Edits to a minibinder against an AraC family transcriptional regulator

Our target is an AraC family transcriptional regulator from Eubacteriales.

Target sequence: MGRSSMVDYKAVIKEIPTYTVYYKRYVAESIDTFLNISEEDNFLMDLSDRVLAENPQIALTEPDYNVMIYEDGIFSDHDIHYLYCDAVTAKGKDCEDYAFDVLEGCTAVTVAHKGPYCELGKAHAFARDWIAANGYEQAGPPRDSAIDGCWNQDSEENYLTEVQIPVRKR

Starting binder: MSRLDELLERLRDAGSTVSRALYLFARYAHRKGLMTEEEVEDFVEAVLENPPTNPLEAYDEYDGPLSSLKKYMKRFFRLFPFIR

Backbone model:
Amino acid sequence: MGRSSMVDYKAVIKEIPTYTVYYKRYVAESIDTFLNISEEDNFLMDLSDRVLAENPQIALTEPDYNVMIYEDGIFSDHDIHYLYCDAVTAKGKDCEDYAFDVLEGCTAVTVAHKGPYCELGKAHAFARDWIAANGYEQAGPPRDSAIDGCWNQDSEENYLTEVQIPVRKR
Amino acid sequence: MSRLDELLERLRDAGSTVSRALYLFARYAHRKGLMTEEEVEDFVEAVLENPPTNPLEAYDEYDGPLSSLKKYMKRFFRLFPFIR
Repeated sequence: MGRSSMVDYKAVIKEIPTYTVYYKRYVAESIDTFLNISEEDNFLMDLSDRVLAENPQIALTEPDYNVMIYEDGIFSDHDIHYLYCDAVTAKGKDCEDYAFDVLEGCTAVTVAHKGPYCELGKAHAFARDWIAANGYEQAGPPRDSAIDGCWNQDSEENYLTEVQIPVRKR
Repeated sequence: MSRLDELLERLRDAGSTVSRALYLFARYAHRKGLMTEEEVEDFVEAVLENPPTNPLEAYDEYDGPLSSLKKYMKRFFRLFPFIR
């Protein structure tokens, strides 16, 4: 029974910078539904293009930073409330569909997940357990950041996602 | 079935993660008007004849009018965890 074995998971403490972001809220029934809902459509790319077109004085940052934030404060694979955030050089103008905010810089526990997106729950569970065991407490909702994926890997076993959980010392 | 549809189906069915990623991008780019039907057909034929090792290399390894789309394609796939 090796259910809690997170073979190859390691927690790394990182300082995440302050980012100005645009964001939009999404709701999904399941992680699989969300990950697969727009084969014909890249609605996040459409959102990005629209934000930049409506705010011509801003740009995405270099280096980039985009994340899905679990708005309910904990990873879930069902009834998921995501905030999609993408870093920009300055705030633009809020509208009904998207808005701008600041993600304050933070200390985060990070865990690299190498493998299929449907197994992200394992990385989140490891990160949560590590936080509790090492004298930290969660200080913000978890974030997923895709580092490597179908664009540069030949199979889903090689996808790389960084889980980032803001923390403070307990 | 059009020639475009036939080529896209061959790319989808080629059986690799790379071919599927390129299929998704080619369909998206055509729908958005970033690539014409002829450009997609030429691109897909080149990919099928000489498969790249990953999608970003498709534009490095294949000369043609599409090299300018490399930055756009990079953004498309960095958001990809939310499309297949």

Every structure and effect here is a computer prediction, and none has been confirmed by experiment.

1. We begin with Thr17Ser/Leu56Pro. Thr17, in the binder's helix 2, rests against target Cys150, while Leu56, in helix 4, grazes target Trp151. According to the prediction, this mutant binds worse than the parent sequence. It has no reliable placement on the target. Proline may strain the helix, but we cannot separate the two edits.

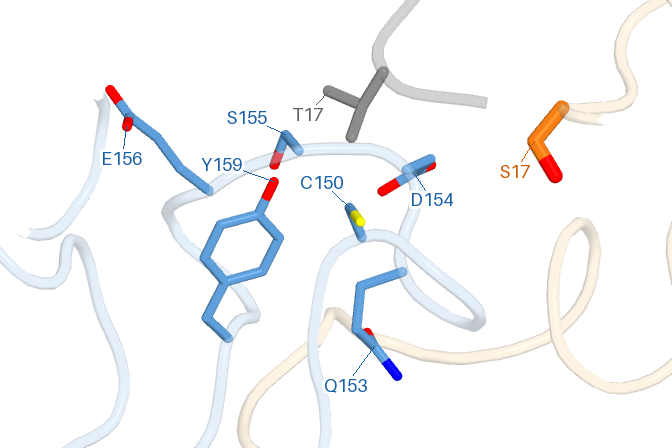
Thr17Ser overlaid on the parent's pose near target Cys150 and Tyr159, with the old side chain gray, the new one orange and target residues blue. Dashes in these pictures mark polar contacts in a single prediction; the text goes by what most predictions agree on, which may be fewer bonds.

2. Next comes Arg78Lys, in helix 5, where the arginine forms a salt bridge with target Asp64. This edit favors predicted binding, and we carry it forward. Lys78 keeps the bridge and also lies against target Trp151. Its slimmer tip may let the chain settle beside the indole ring while still reaching the acid.

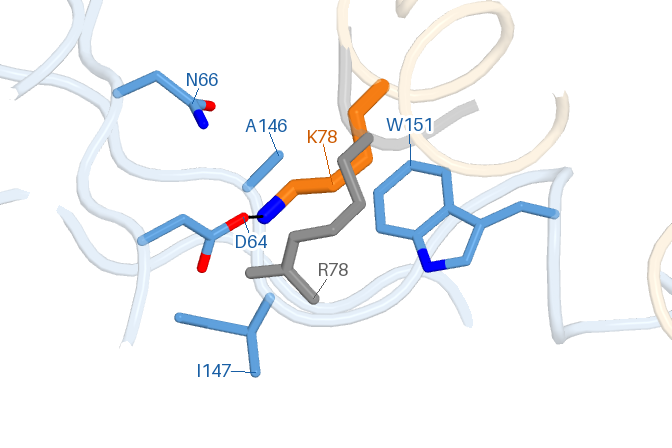
Arg78Lys with target Asp64 and Trp151.

3. Ile83His changes a residue in the binder's terminal loop that touches target Cys150. Probably, it leaves the binder holding on far less tightly. The model finds no dependable arrangement for the pair, so we can only infer that a polar ring is a poor substitute for a branched hydrocarbon here.

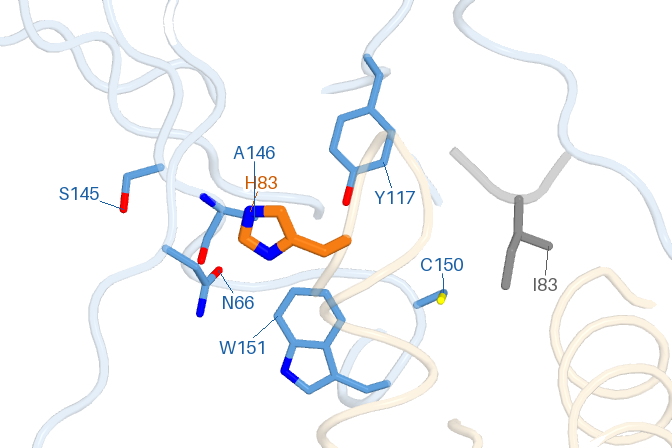
Ile83His overlaid on the parent's pose near target Cys150 and Trp151.

4. Now take Arg27Lys/Ile83His. Arg27, in helix 2, pairs with target Glu40, and Ile83 again starts against target Cys150. The prediction has this mutant binding far worse than the parent sequence. Its placement is uncertain, and since histidine alone does similar damage, we learn little about Lys27.

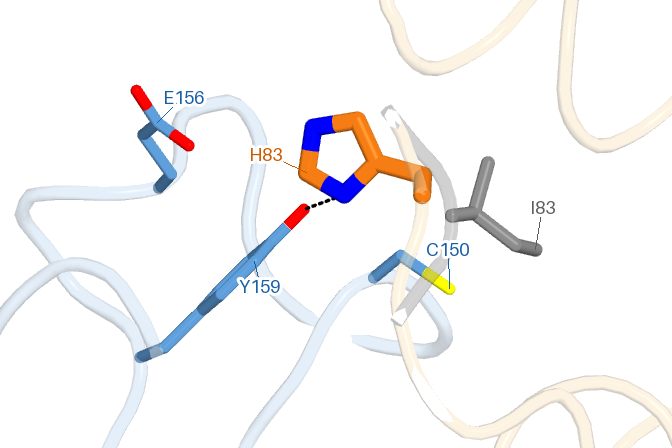
Ile83His with target Cys150, Glu156 and Tyr159.

5. Arg20His alters a helix 2 residue with no consistent partner on the target in the parent sequence. The edit strongly disfavors modelled binding. No trustworthy complex emerges, and the old contacts do not explain why. Losing a positive charge near an acidic surface is one possibility.

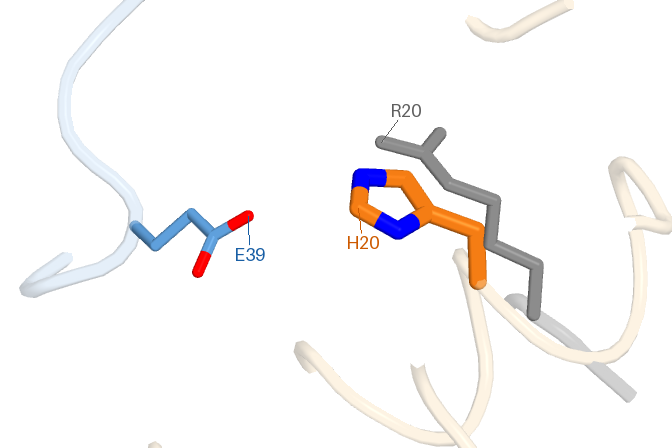
Arg20His with target Glu39.

6. Phe76Leu/Phe82Ile replaces two rings in helix 5. Phe76 touches target Asn42 and Met45, and its backbone hydrogen-bonds to Asn42. Phe82 sits among target Phe34, Leu35, Met68, Tyr117 and Leu120. We expect this mutant to bind much less tightly. The model cannot place it with confidence. Smaller side chains may leave these surfaces underfilled, though either edit could be responsible.

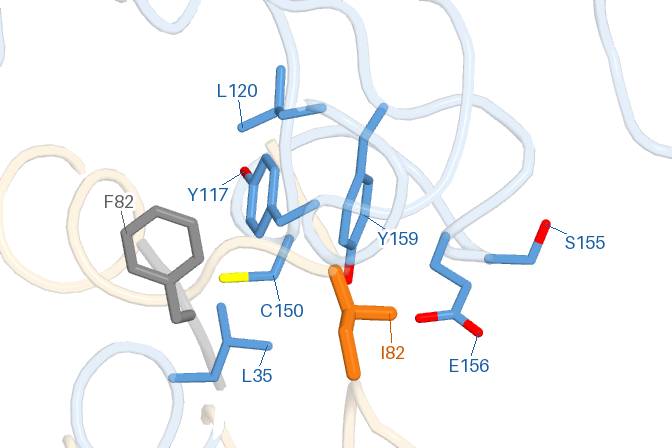
Phe82Ile overlaid on the parent's pose near target Leu35, Tyr117 and Leu120.

7. With Tyr28Lys we return to helix 2. The tyrosine lies against target Asn42, Met45 and Asp46, hydrogen-bonding to the last. By the prediction, the mutant binds worse than the parent sequence. Lys28 forms a salt bridge with Asp46, but the binder's Lys32 loses its own bridge to that acid. The likely trade is a broad ring contact for a charge pair we already had.

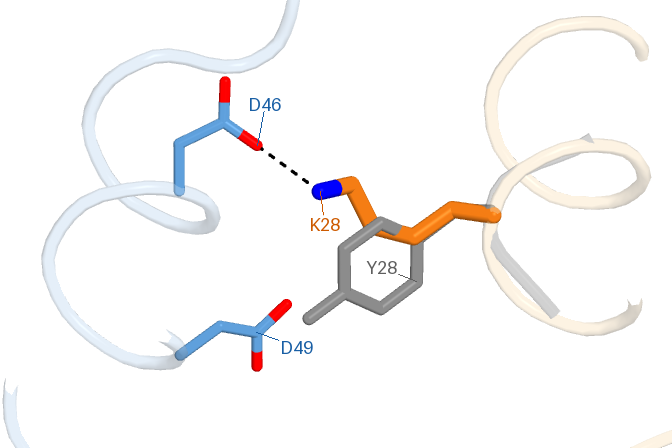
Tyr28Lys with target Asp46 and Asp49, the old binder overlaid on the new pose.

8. Consider Tyr28Ile/Leu56Phe. Tyr28 has the contacts we just saw, while Leu56 now leans on target Trp151 and shares a backbone hydrogen bond with it. Together the edits weigh heavily against predicted binding. The binder's position becomes unclear. Losing the tyrosine would fit the previous result, but added bulk at 56 may matter too.

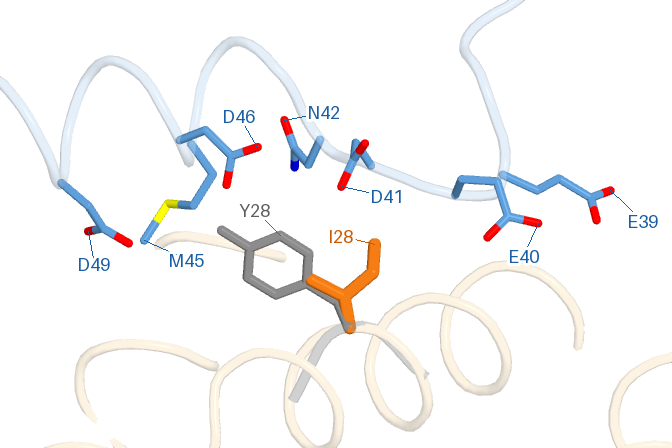
Tyr28Ile overlaid on the parent's pose near target Asn42, Met45 and Asp46.

9. Tyr72Arg changes a helix 5 tyrosine that touches target Met45 and hydrogen-bonds to target Asp49. In the model, it leaves the binder holding more tightly, so it joins the parent sequence. Arg72 forms a salt bridge with Asp49, and the binder's Arg31 gains one with target Asp46, although Tyr28 loses its hydrogen bond there. Positive charge at 72 seems to suit this acidic target helix.

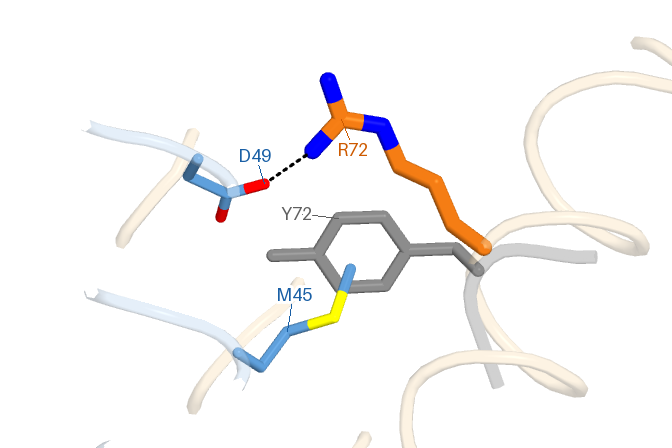
Tyr72Arg with target Met45 and Asp49.

10. Arg27Ala shortens a helix 2 side chain that rests on target Glu40 and hydrogen-bonds to its backbone. The mutant is predicted to bind far worse than the parent sequence. Ala27 makes no lasting contact, and the binder's Leu24 also comes away from Glu40. Arginine's reach and charge probably help secure this acidic target loop.

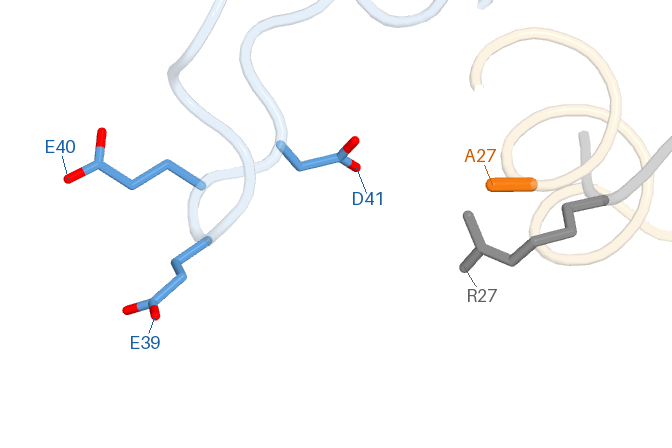
Arg27Ala with target Glu39, Glu40 and Asp41.

11. Phe82Asp changes the helix 5 ring that now lies against target Phe34, Leu35 and Tyr117. The edit sharply disfavors computed binding. We get no credible docking, plausibly because a short, charged side chain cannot fill a hydrophobic site and is costly to bury there.

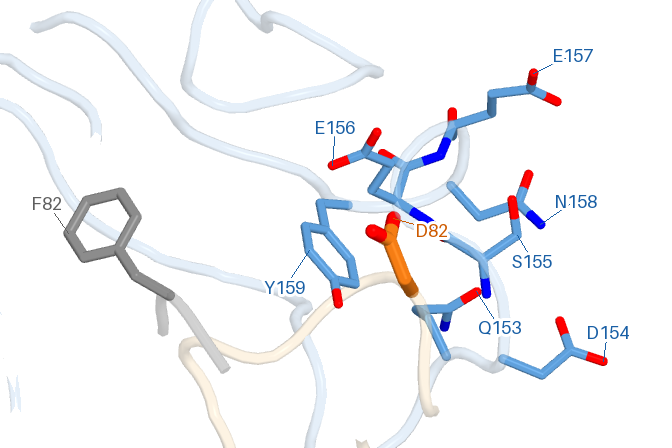
Phe82Asp overlaid on the parent's pose near target Asp154, Glu156 and Tyr159.

12. Phe77Gln concerns another helix 5 ring, this one against target Trp151. Probably, the edit leaves the binder much more loosely bound. The model settles on no convincing position, which suggests that a flexible amide cannot replace an aromatic face beside the tryptophan.

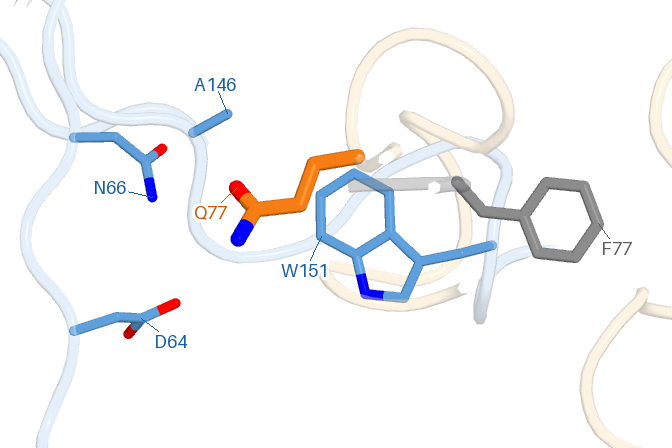
Phe77Gln overlaid on the parent's pose near target Asp64 and Trp151.

13. At the same spot, Phe77Tyr adds a hydroxyl to the ring that meets target Trp151. According to the prediction, this mutant binds about as well as the parent sequence, which stays unchanged. Tyr77 still touches Trp151 and reaches target Cys150 too. Set beside glutamine, this points to the ring as the feature that counts.

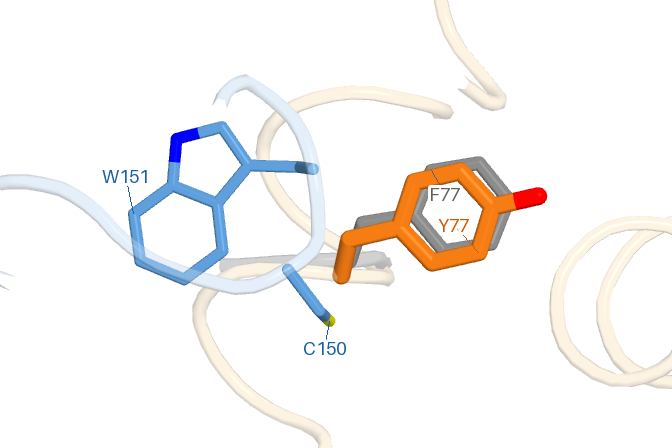
Phe77Tyr with target Cys150 and Trp151.

14. Now we have Leu56Ala/Pro81Ala. Leu56, in helix 4, touches target Trp151 and Asn152, with a backbone hydrogen bond to Trp151. Pro81, in helix 5, has no regular partner. The pair favors predicted binding, and both edits stay. Ala56 only brushes its neighbors, Ala81 meets target Tyr117, and the binder's Arg20 now hydrogen-bonds to the backbone of target Leu35. Removing proline may relax helix 5, but neither edit is tested alone.

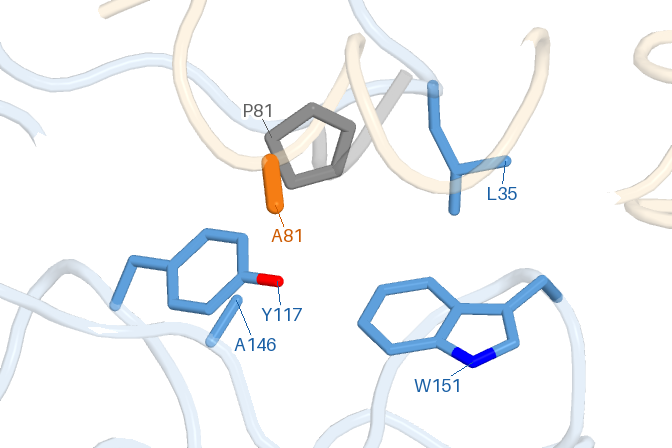
Pro81Ala with target Leu35, Tyr117, Ala146 and Trp151.

15. Leu24Lys changes a helix 2 residue resting on target Phe34 and Ser38. The edit is expected to tighten binding, and we keep it. Lys24 lies along target Phe34, Leu35 and Asp41 and hydrogen-bonds to the backbone of target Ser38 and Glu40. Its hydrocarbon stem apparently does leucine's job, while its amine reaches the loop's carbonyls.

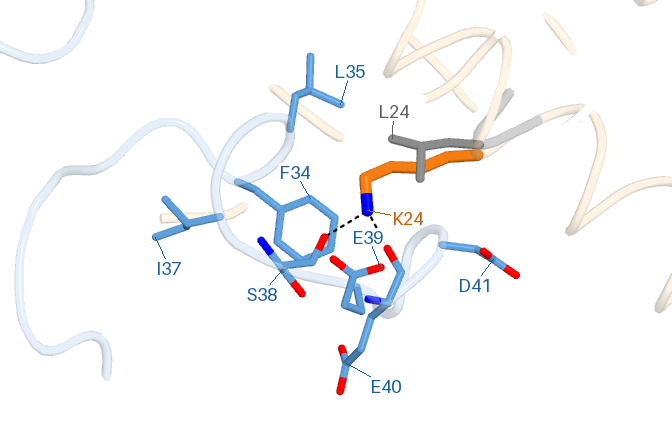
Leu24Lys with target Phe34, Leu35, Ser38, Glu40 and Asp41.

16. Lys78Leu/Phe82Met edits helix 5 twice. Lys78 bridges to target Asp64 and touches target Trp151. Phe82 now nestles among target Asn66, Val67, Met68, Tyr84 and Ala146, its backbone hydrogen-bonded to target Tyr82. The prediction has this mutant binding far worse than the parent sequence. Leu78 keeps Trp151 but loses the salt bridge, and Met82 only skims target Leu44 and Met68. Either loss could account for the drop.

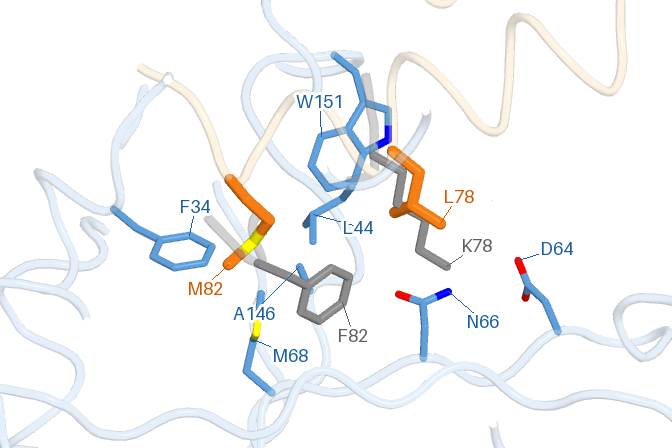
Lys78Leu/Phe82Met with target Leu44, Asp64, Met68 and Trp151.

The best design is therefore mutant 15, carrying Leu24Lys/Leu56Ala/Tyr72Arg/Arg78Lys/Pro81Ala. It is predicted to bind far better than the starting binder, with a confidently modelled interface.

Final binder: MSRLDELLERLRDAGSTVSRALYKFARYAHRKGLMTEEEVEDFVEAVLENPPTNPAEAYDEYDGPLSSLKKRMKRFFKLFAFIR

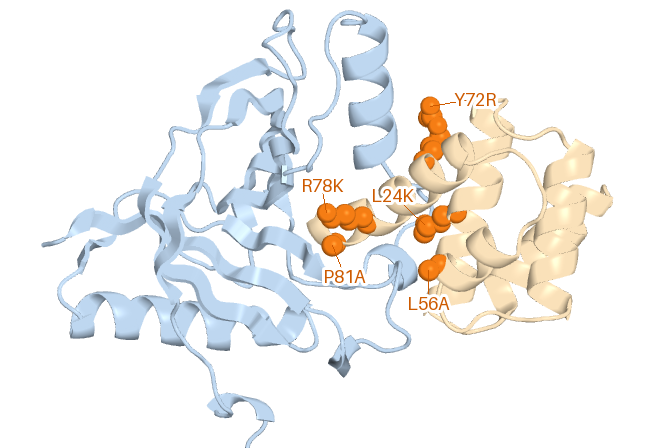
The whole final complex, with the target pale blue, the binder pale orange and side chains that differ from the start as orange spheres.

So what does this target want? The predictions favor long, positive binder side chains facing its acidic regions: Lys24 and Arg27 at the target loop from Ser38 to Asp41, Arg72 at target Asp49, and Lys78 between target Asp64 and Trp151. They also favor keeping Arg20. Charge does not help everywhere, since binder position 28 does better with tyrosine against target Met45 than with lysine.

Among the binder's nonpolar contacts, the predictions favor phenylalanine or tyrosine at 77 beside target Trp151, phenylalanine at 82 near target Met68, and isoleucine at 83. Keeping Phe76 and using alanine at 56 and 81 are supported only by paired edits. The changes they argue against most clearly are histidine at 20 or 83, alanine at 27, glutamine at 77 and aspartate at 82.